# A nanobody against a YgiT-type zinc finger protein

This site on the YgiT-type zinc finger protein from Eubacteriales posed a mixed chemical problem: a leucine-rich helical patch lay beside a stretch of lysines, glutamate and exposed backbone. Covering nonpolar surface is generally favorable, whereas buried polar groups need partners to replace their water.

Target sequence: MNCSCGGTMKDTKEIYPAKWGEYQVDIKGVKAYRCDACGKLLYEPEEINLLLNLTVLLSGLSKEKRPKVIDFEKFRSSQLID

Starting nanobody: QVQLVESGGGSVQAGGSLRLSCAASGRTRRILSMAWFRQAPGKERENVAVIISFVGVTYYAESVKGRFTISRDNAKNTVYLQMNSLKPEDTAVYYCAAEVRSGDGITPPSTYQYWGQGTQVTVSS

Modelled complex:
Amino acid sequence: MNCSCGGTMKDTKEIYPAKWGEYQVDIKGVKAYRCDACGKLLYEPEEINLLLNLTVLLSGLSKEKRPKVIDFEKFRSSQLID
Amino acid sequence: QVQLVESGGGSVQAGGSLRLSCAASGRTRRILSMAWFRQAPGKERENVAVIISFVGVTYYAESVKGRFTISRDNAKNTVYLQMNSLKPEDTAVYYCAAEVRSGDGITPPSTYQYWGQGTQVTVSS
């Protein structure tokens, strides 16, 4: 996949820092593509939808239970329902 | 509309192990977290362990850290409490509890809304 700058988009895993209100959480292992020339990040729509679903579930938790770091692979695995 | 049923309680000598199970049924997709609580005679009910179902993050009371492990089988909607190195002070009725998303989807829950009937754990010296 090519970048508009002329570089090549490479598969990567990123820490996605999310914040709303006073709650901050680092979501590790989010799939992305990063340009090897300009550093631009792109995310697949499916990955963004999973991130949105995660943020909705986190907002529903009692505040004292909200984690500060999440392994996105564990969330992704929990969303595989037969 | 979530039902919780505990099993696995019993009597064991100090130093022994037990595994409690909590089977959840009903509208289980709304569950945000599950927890184990315990209550000894004459004492307040206390939180022992919590698992955040959709991310697998766990929390433990200091008194059980390193000895108890909470885990979840997503396919069976079952939560376990593995209790190792049991002490007489672990004697209590153990309850499974579930925190469920609010019906309006906006208001975060402040307490656990669903509880099992409890299972007795007795640790003799």

All structures and outcomes here were computed, with no affinity measured. Numbering runs sequentially along each chain, without an antibody scheme. Each trial mutated the template, meaning the best nanobody up to that point.

## CDR2 and the hydrophobic patch

Trial 1, V55L/Y59F/S110R, was predicted to be very harmful. The binder's Val55 had rested against target Ile70 and Phe75, while its Tyr59 hydrogen-bonded to the backbone of target Lys65. The variant could not be placed reliably. Losing the tyrosine hydroxyl or crowding position 55 might explain that.

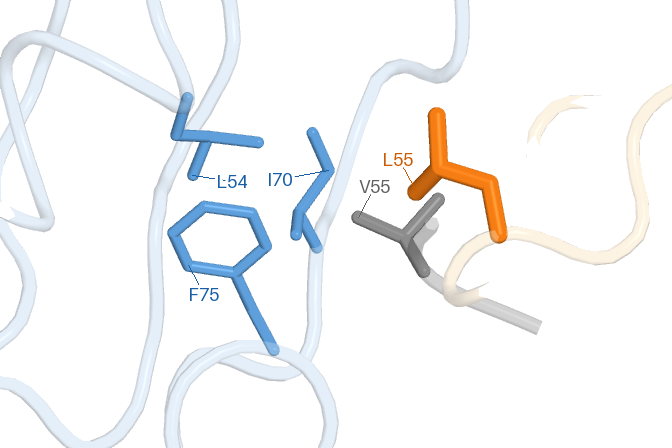
V55L beside target Leu54, Ile70 and Phe75, with the old side chain gray, the new one orange and target residues blue. The close-ups each come from a single predicted structure, whose polar contacts are dashed; a bond that most other predictions lack is treated as absent in the text.

R29Y/I52Y/V55Y, in trial 2, was also predicted to be severely harmful. Binder Arg29 had no steady contact, but Ile52 had lain against target Leu61 and Lys65. No dependable pose emerged, perhaps because tyrosines overfilled the spaces at 52 and 55.

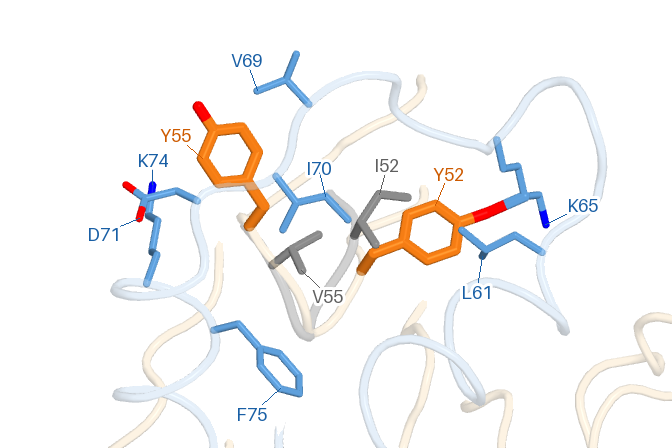
V55Y and I52Y near target Leu61, Lys65, Ile70 and Phe75.

For trial 3, L32Y/F54T/Y112I, the prediction was strongly harmful. Binder Phe54 had nestled among target Leu54, Leu57, Leu58, Leu61 and Phe75, a surface threonine could hardly cover. The binder's Leu32 had met target Gly60, and its Tyr112 had made a hydrogen bond to target Lys65 that isoleucine cannot offer. With no credible complex, these effects remained inseparable.

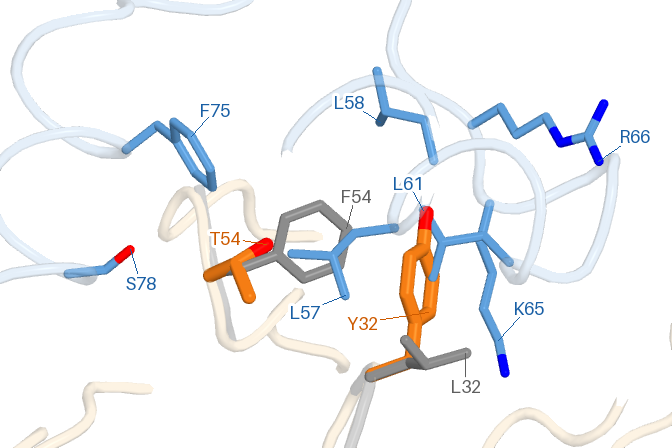
F54T and L32Y laid onto the template's pose, near target Leu57, Leu58, Leu61 and Phe75.

Trial 4 combined F54T/R101V/Y112E and was predicted to be highly harmful. It removed the same phenyl ring and shortened binder Arg101, which had touched target Leu57. Glutamate at 112 might have paired with target Lys65, but no reliable pose supported that idea.

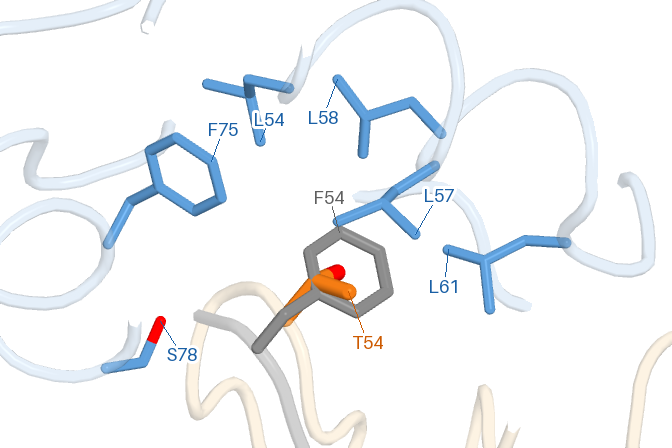
F54T on the template's pose, among target Leu54, Leu57, Leu58 and Phe75.

The mutations of trial 5, I52A/S53A/F54R, were predicted to be very harmful. Binder Ser53 had lacked a steady partner, whereas both its neighbors covered hydrophobic surface. Trimming one and charging the other probably explained why the nanobody no longer settled convincingly.

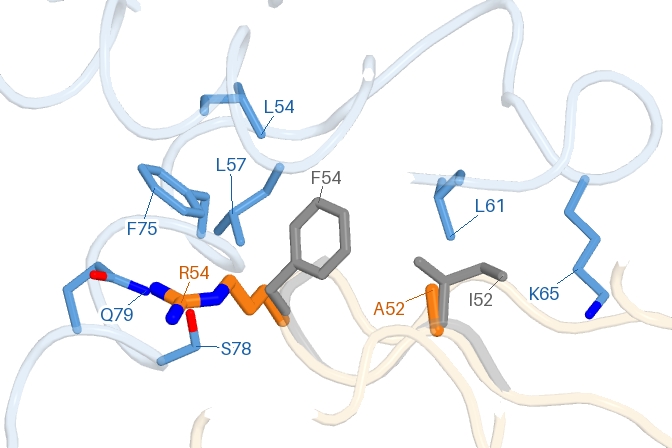
F54R and I52A on the template's pose, with target Leu57, Leu61, Lys65 and Phe75.

## CDR3 and the charged stretch

Trial 6, S53T/P108G/T111A, was predicted to be helpful, and became the template. The mutated residues did little directly: Thr53 grazed target Ser78, Ala111 grazed target Lys65, and Gly108 lost proline's faint contact with target Ser59 and Gly60. Elsewhere, binder Ser102 gained packing against target Leu61 and a hydrogen bond to the Ser62 backbone, while binder Asp104 bonded to the backbone of target Lys63. Removing proline may have let CDR3 resettle, although no mutation was tested alone.

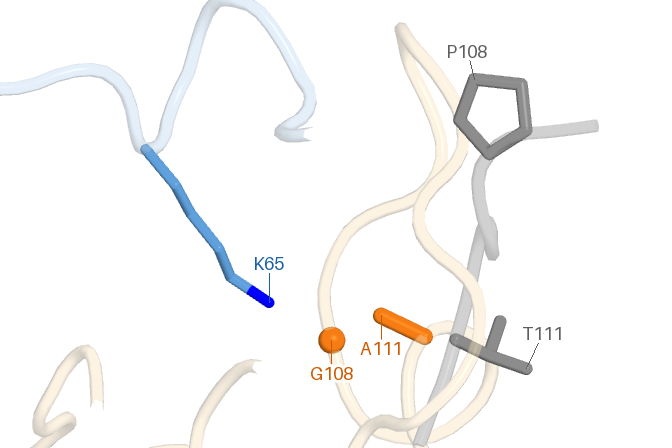
P108G and T111A with target Lys65, the old binder laid onto the new pose.

In trial 7, F54Y/G105R/Y112W was predicted to be severely harmful. It added a hydroxyl to the ring facing the target's leucines, enlarged a partner of target Lys65, and replaced a glycine whose backbone had bonded to target Glu64. Retaining aromatic rings was not enough to preserve a trustworthy pose in this combination.

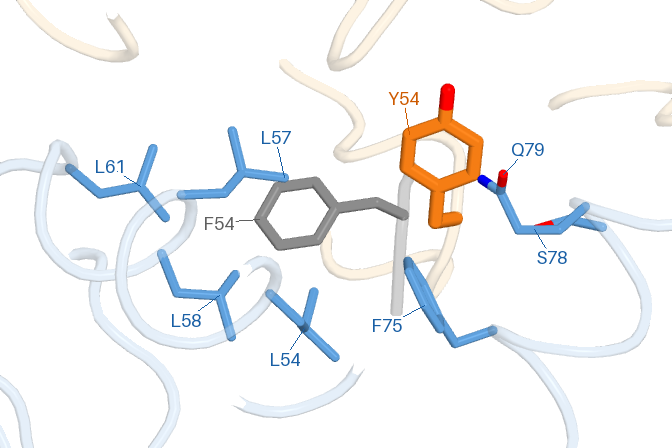
F54Y among target Leu54, Leu57, Leu58, Phe75 and Ser78.

V57I/S102G/G105V was predicted to be harmful in trial 8. Binder Ile57 kept valine's contact with target Pro67, and Gly102 exchanged serine's contacts for a backbone hydrogen bond with target Gly60. The binder's Val105 lost the bond to target Glu64, and its Asp104 let go of target Lys63. These losses apparently outweighed gains elsewhere, including binder Val50 against target Lys65.

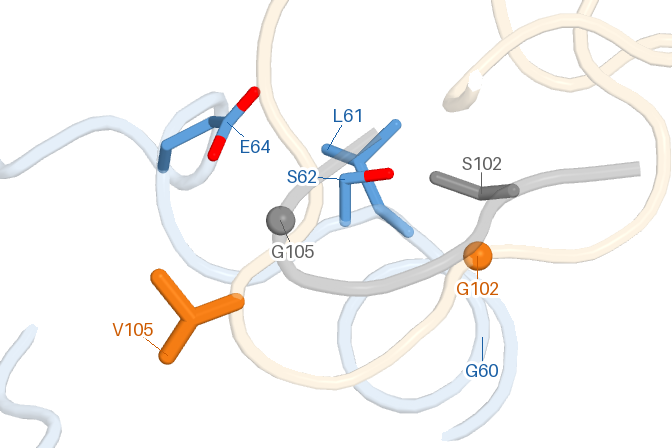
S102G and G105V beside target Gly60, Leu61, Ser62 and Glu64.

Trial 9 introduced L32V/S102D/G105R, predicted to be strongly harmful. Binder Leu32 had only brushed target Leu61, but Ser102 had packed against it. Placing a charge there, or restricting the backbone at 105, could account for the absence of a reliable pose.

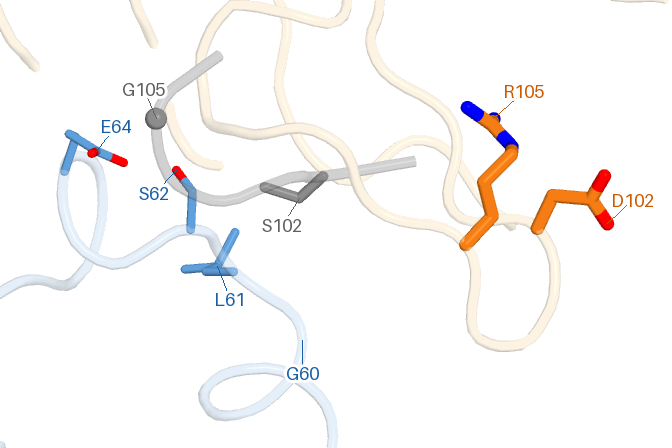
G105R and S102D on the template's pose, near target Leu61, Ser62 and Glu64.

Trial 10 introduced S102G/T107D/P109E, predicted to be helpful and carried forward as the template. Where binder Thr107 had only skimmed target Glu64, Asp107 packed against Lys63 and Glu64 and hydrogen-bonded to their backbone. Backbone amides suit a carboxylate, which may have offset the nearby negative charge of Glu64. Binder Gly102 and Glu109 made no steady contacts. The binder's Ser33 and Val50 closed onto target Lys65, while its Phe54 left target Leu61 and its Asp104 lost the bond to target Lys63. Asp107 was a plausible contributor, but was not isolated.

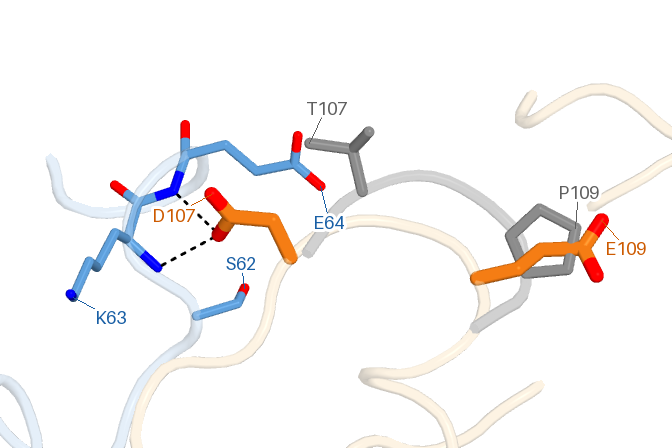
T107D and P109E with target Ser62, Lys63 and Glu64, the old binder laid onto the new pose.

## Contacts across the three loops

The prediction for trial 11, R29H/I52Y/D107H, was very harmful. Binder Arg29 had scarcely reached target Asp82, so the likelier causes were tyrosine crowding target Leu61 and Lys65, or loss of the carboxylate at 107. The modelled placement was too uncertain to tell.

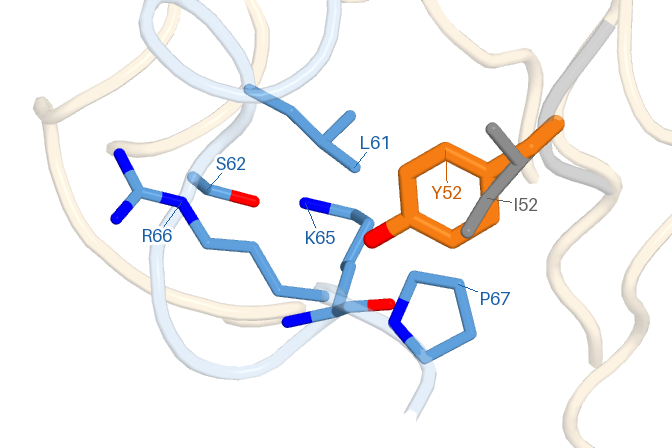
I52Y on the template's pose, beside target Leu61, Lys65 and Pro67.

L32F/V55G/I106R, trial 12, was predicted to be highly harmful. The pose shifted, with binder residue 32 moving from target Gly60 and Leu61 to Leu57. Gly55 gave up valine's packing on target Ile70 and Phe75 and took over Phe54's backbone bond to target Ser78. Arg106, like isoleucine, merely grazed target Ser62, and binder Gly105 lost its backbone bond to target Lys63. The new contacts seemed a poor exchange for the old.

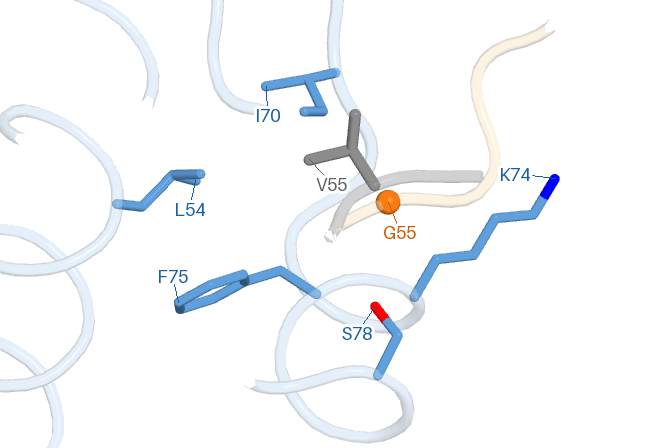
V55G near target Ile70, Phe75 and Ser78.

In trial 13, T53S/I106F/Y112T was predicted to be severely harmful. Binder Thr53 and Ile106 had made only glancing contacts, whereas Tyr112 both packed against and hydrogen-bonded to target Lys65. Threonine was probably too short for that role, though no dependable complex was available to show it.

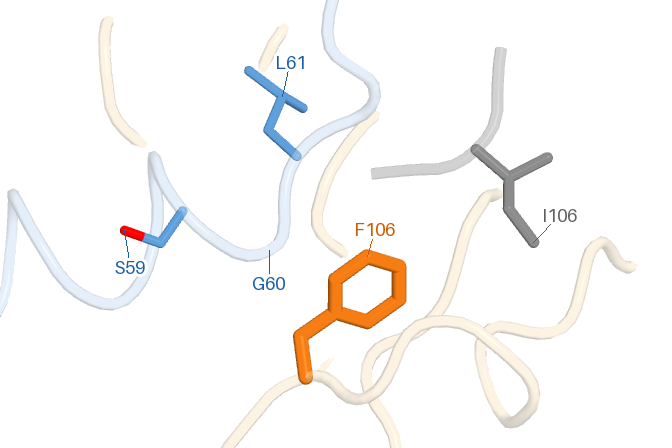
I106F on the template's pose, near target Ser59, Gly60 and Leu61.

Trial 14, L32P/V55R/D107H, was predicted to be very harmful too. It constrained CDR1 with proline, brought a charge to the position facing target Ile70 and Phe75, and removed the aspartate holding the target's backbone. Any of these could have left the pose unresolved.

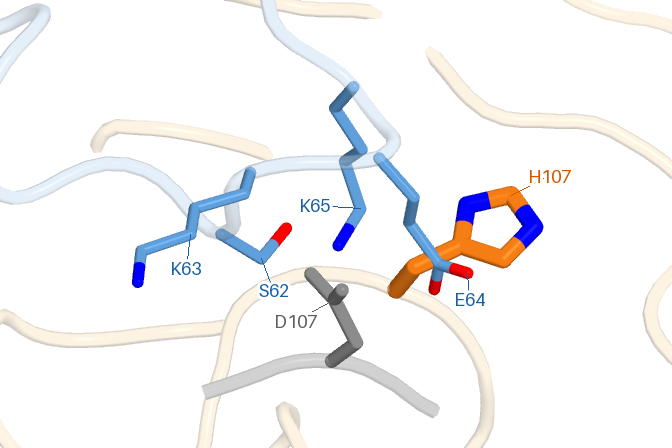
D107H on the template's pose, beside target Lys63, Glu64 and Lys65.

With I52V/F54P/V57I, trial 15 was predicted to be strongly harmful. The mutations at 52 and 57, facing target Leu61 and Pro67 respectively, were conservative. Proline seemed the likelier reason that no convincing pose remained, since it removed the phenyl ring and altered a backbone that had bonded to target Ser78.

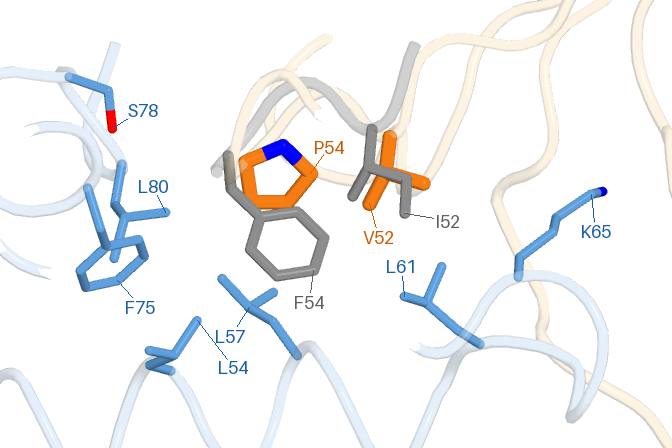
F54P and I52V with target Leu54, Leu61, Lys65, Phe75 and Ser78.

F54L/G108N/Y112K, in trial 16, was predicted to be highly harmful. Leucine offered the hydrophobic patch less surface, asparagine replaced a glycine whose backbone bonded to target Glu64, and lysine put a like charge near target Lys65. The variant had no reliable placement, and all three may have contributed.

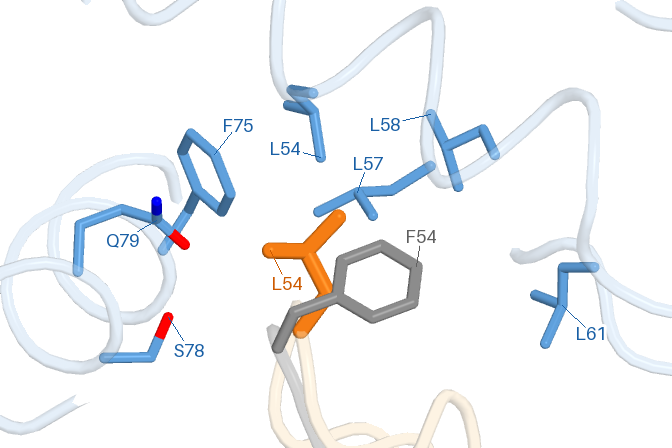
F54L on the template's pose, among target Leu54, Leu57, Leu58 and Phe75.

## The whole interface

The best design came from trial 10. It carried S53T/S102G/T107D/P108G/P109E/T111A and was predicted to be far better than the start, with a confidently modelled interface.

Final nanobody: QVQLVESGGGSVQAGGSLRLSCAASGRTRRILSMAWFRQAPGKERENVAVIITFVGVTYYAESVKGRFTISRDNAKNTVYLQMNSLKPEDTAVYYCAAEVRGGDGIDGESAYQYWGQGTQVTVSS

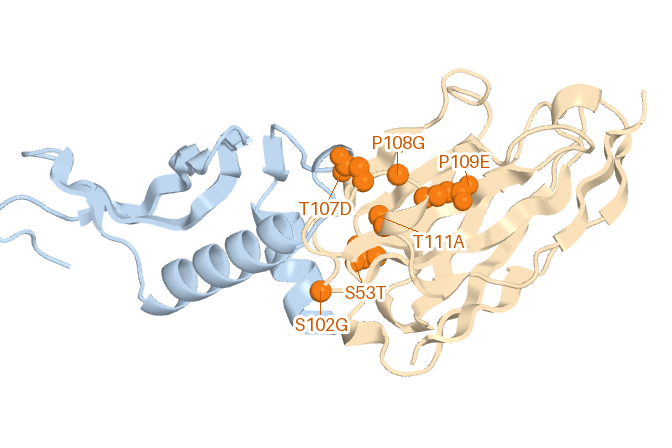
The final complex, with the target pale blue, the binder pale orange and side chains that differ from the start as orange spheres.

On the hydrophobic side, the predictions favored binder Phe54 against the target's leucines and Phe75, flanked by aliphatic Ile52, Val55 and Val57, with Leu32 nearby. Around target Lys65, they favored a salt bridge from binder Glu99 and hydrogen bonds from Tyr59 and Tyr112. Along target Lys63 and Glu64, they favored a CDR3 with aspartate at 107 and glycines at 105 and 108, bonding through or to the backbone.

Because mutations came in groups, the cautions for individual positions remained inferences. The predictions argued against replacing binder Phe54, Gly105, Asp107 or Tyr112, and against resizing or charging the side chains at 52 and 55. They favored keeping that core intact while adjusting lightly engaged CDR3 positions to fit the target's polar stretch.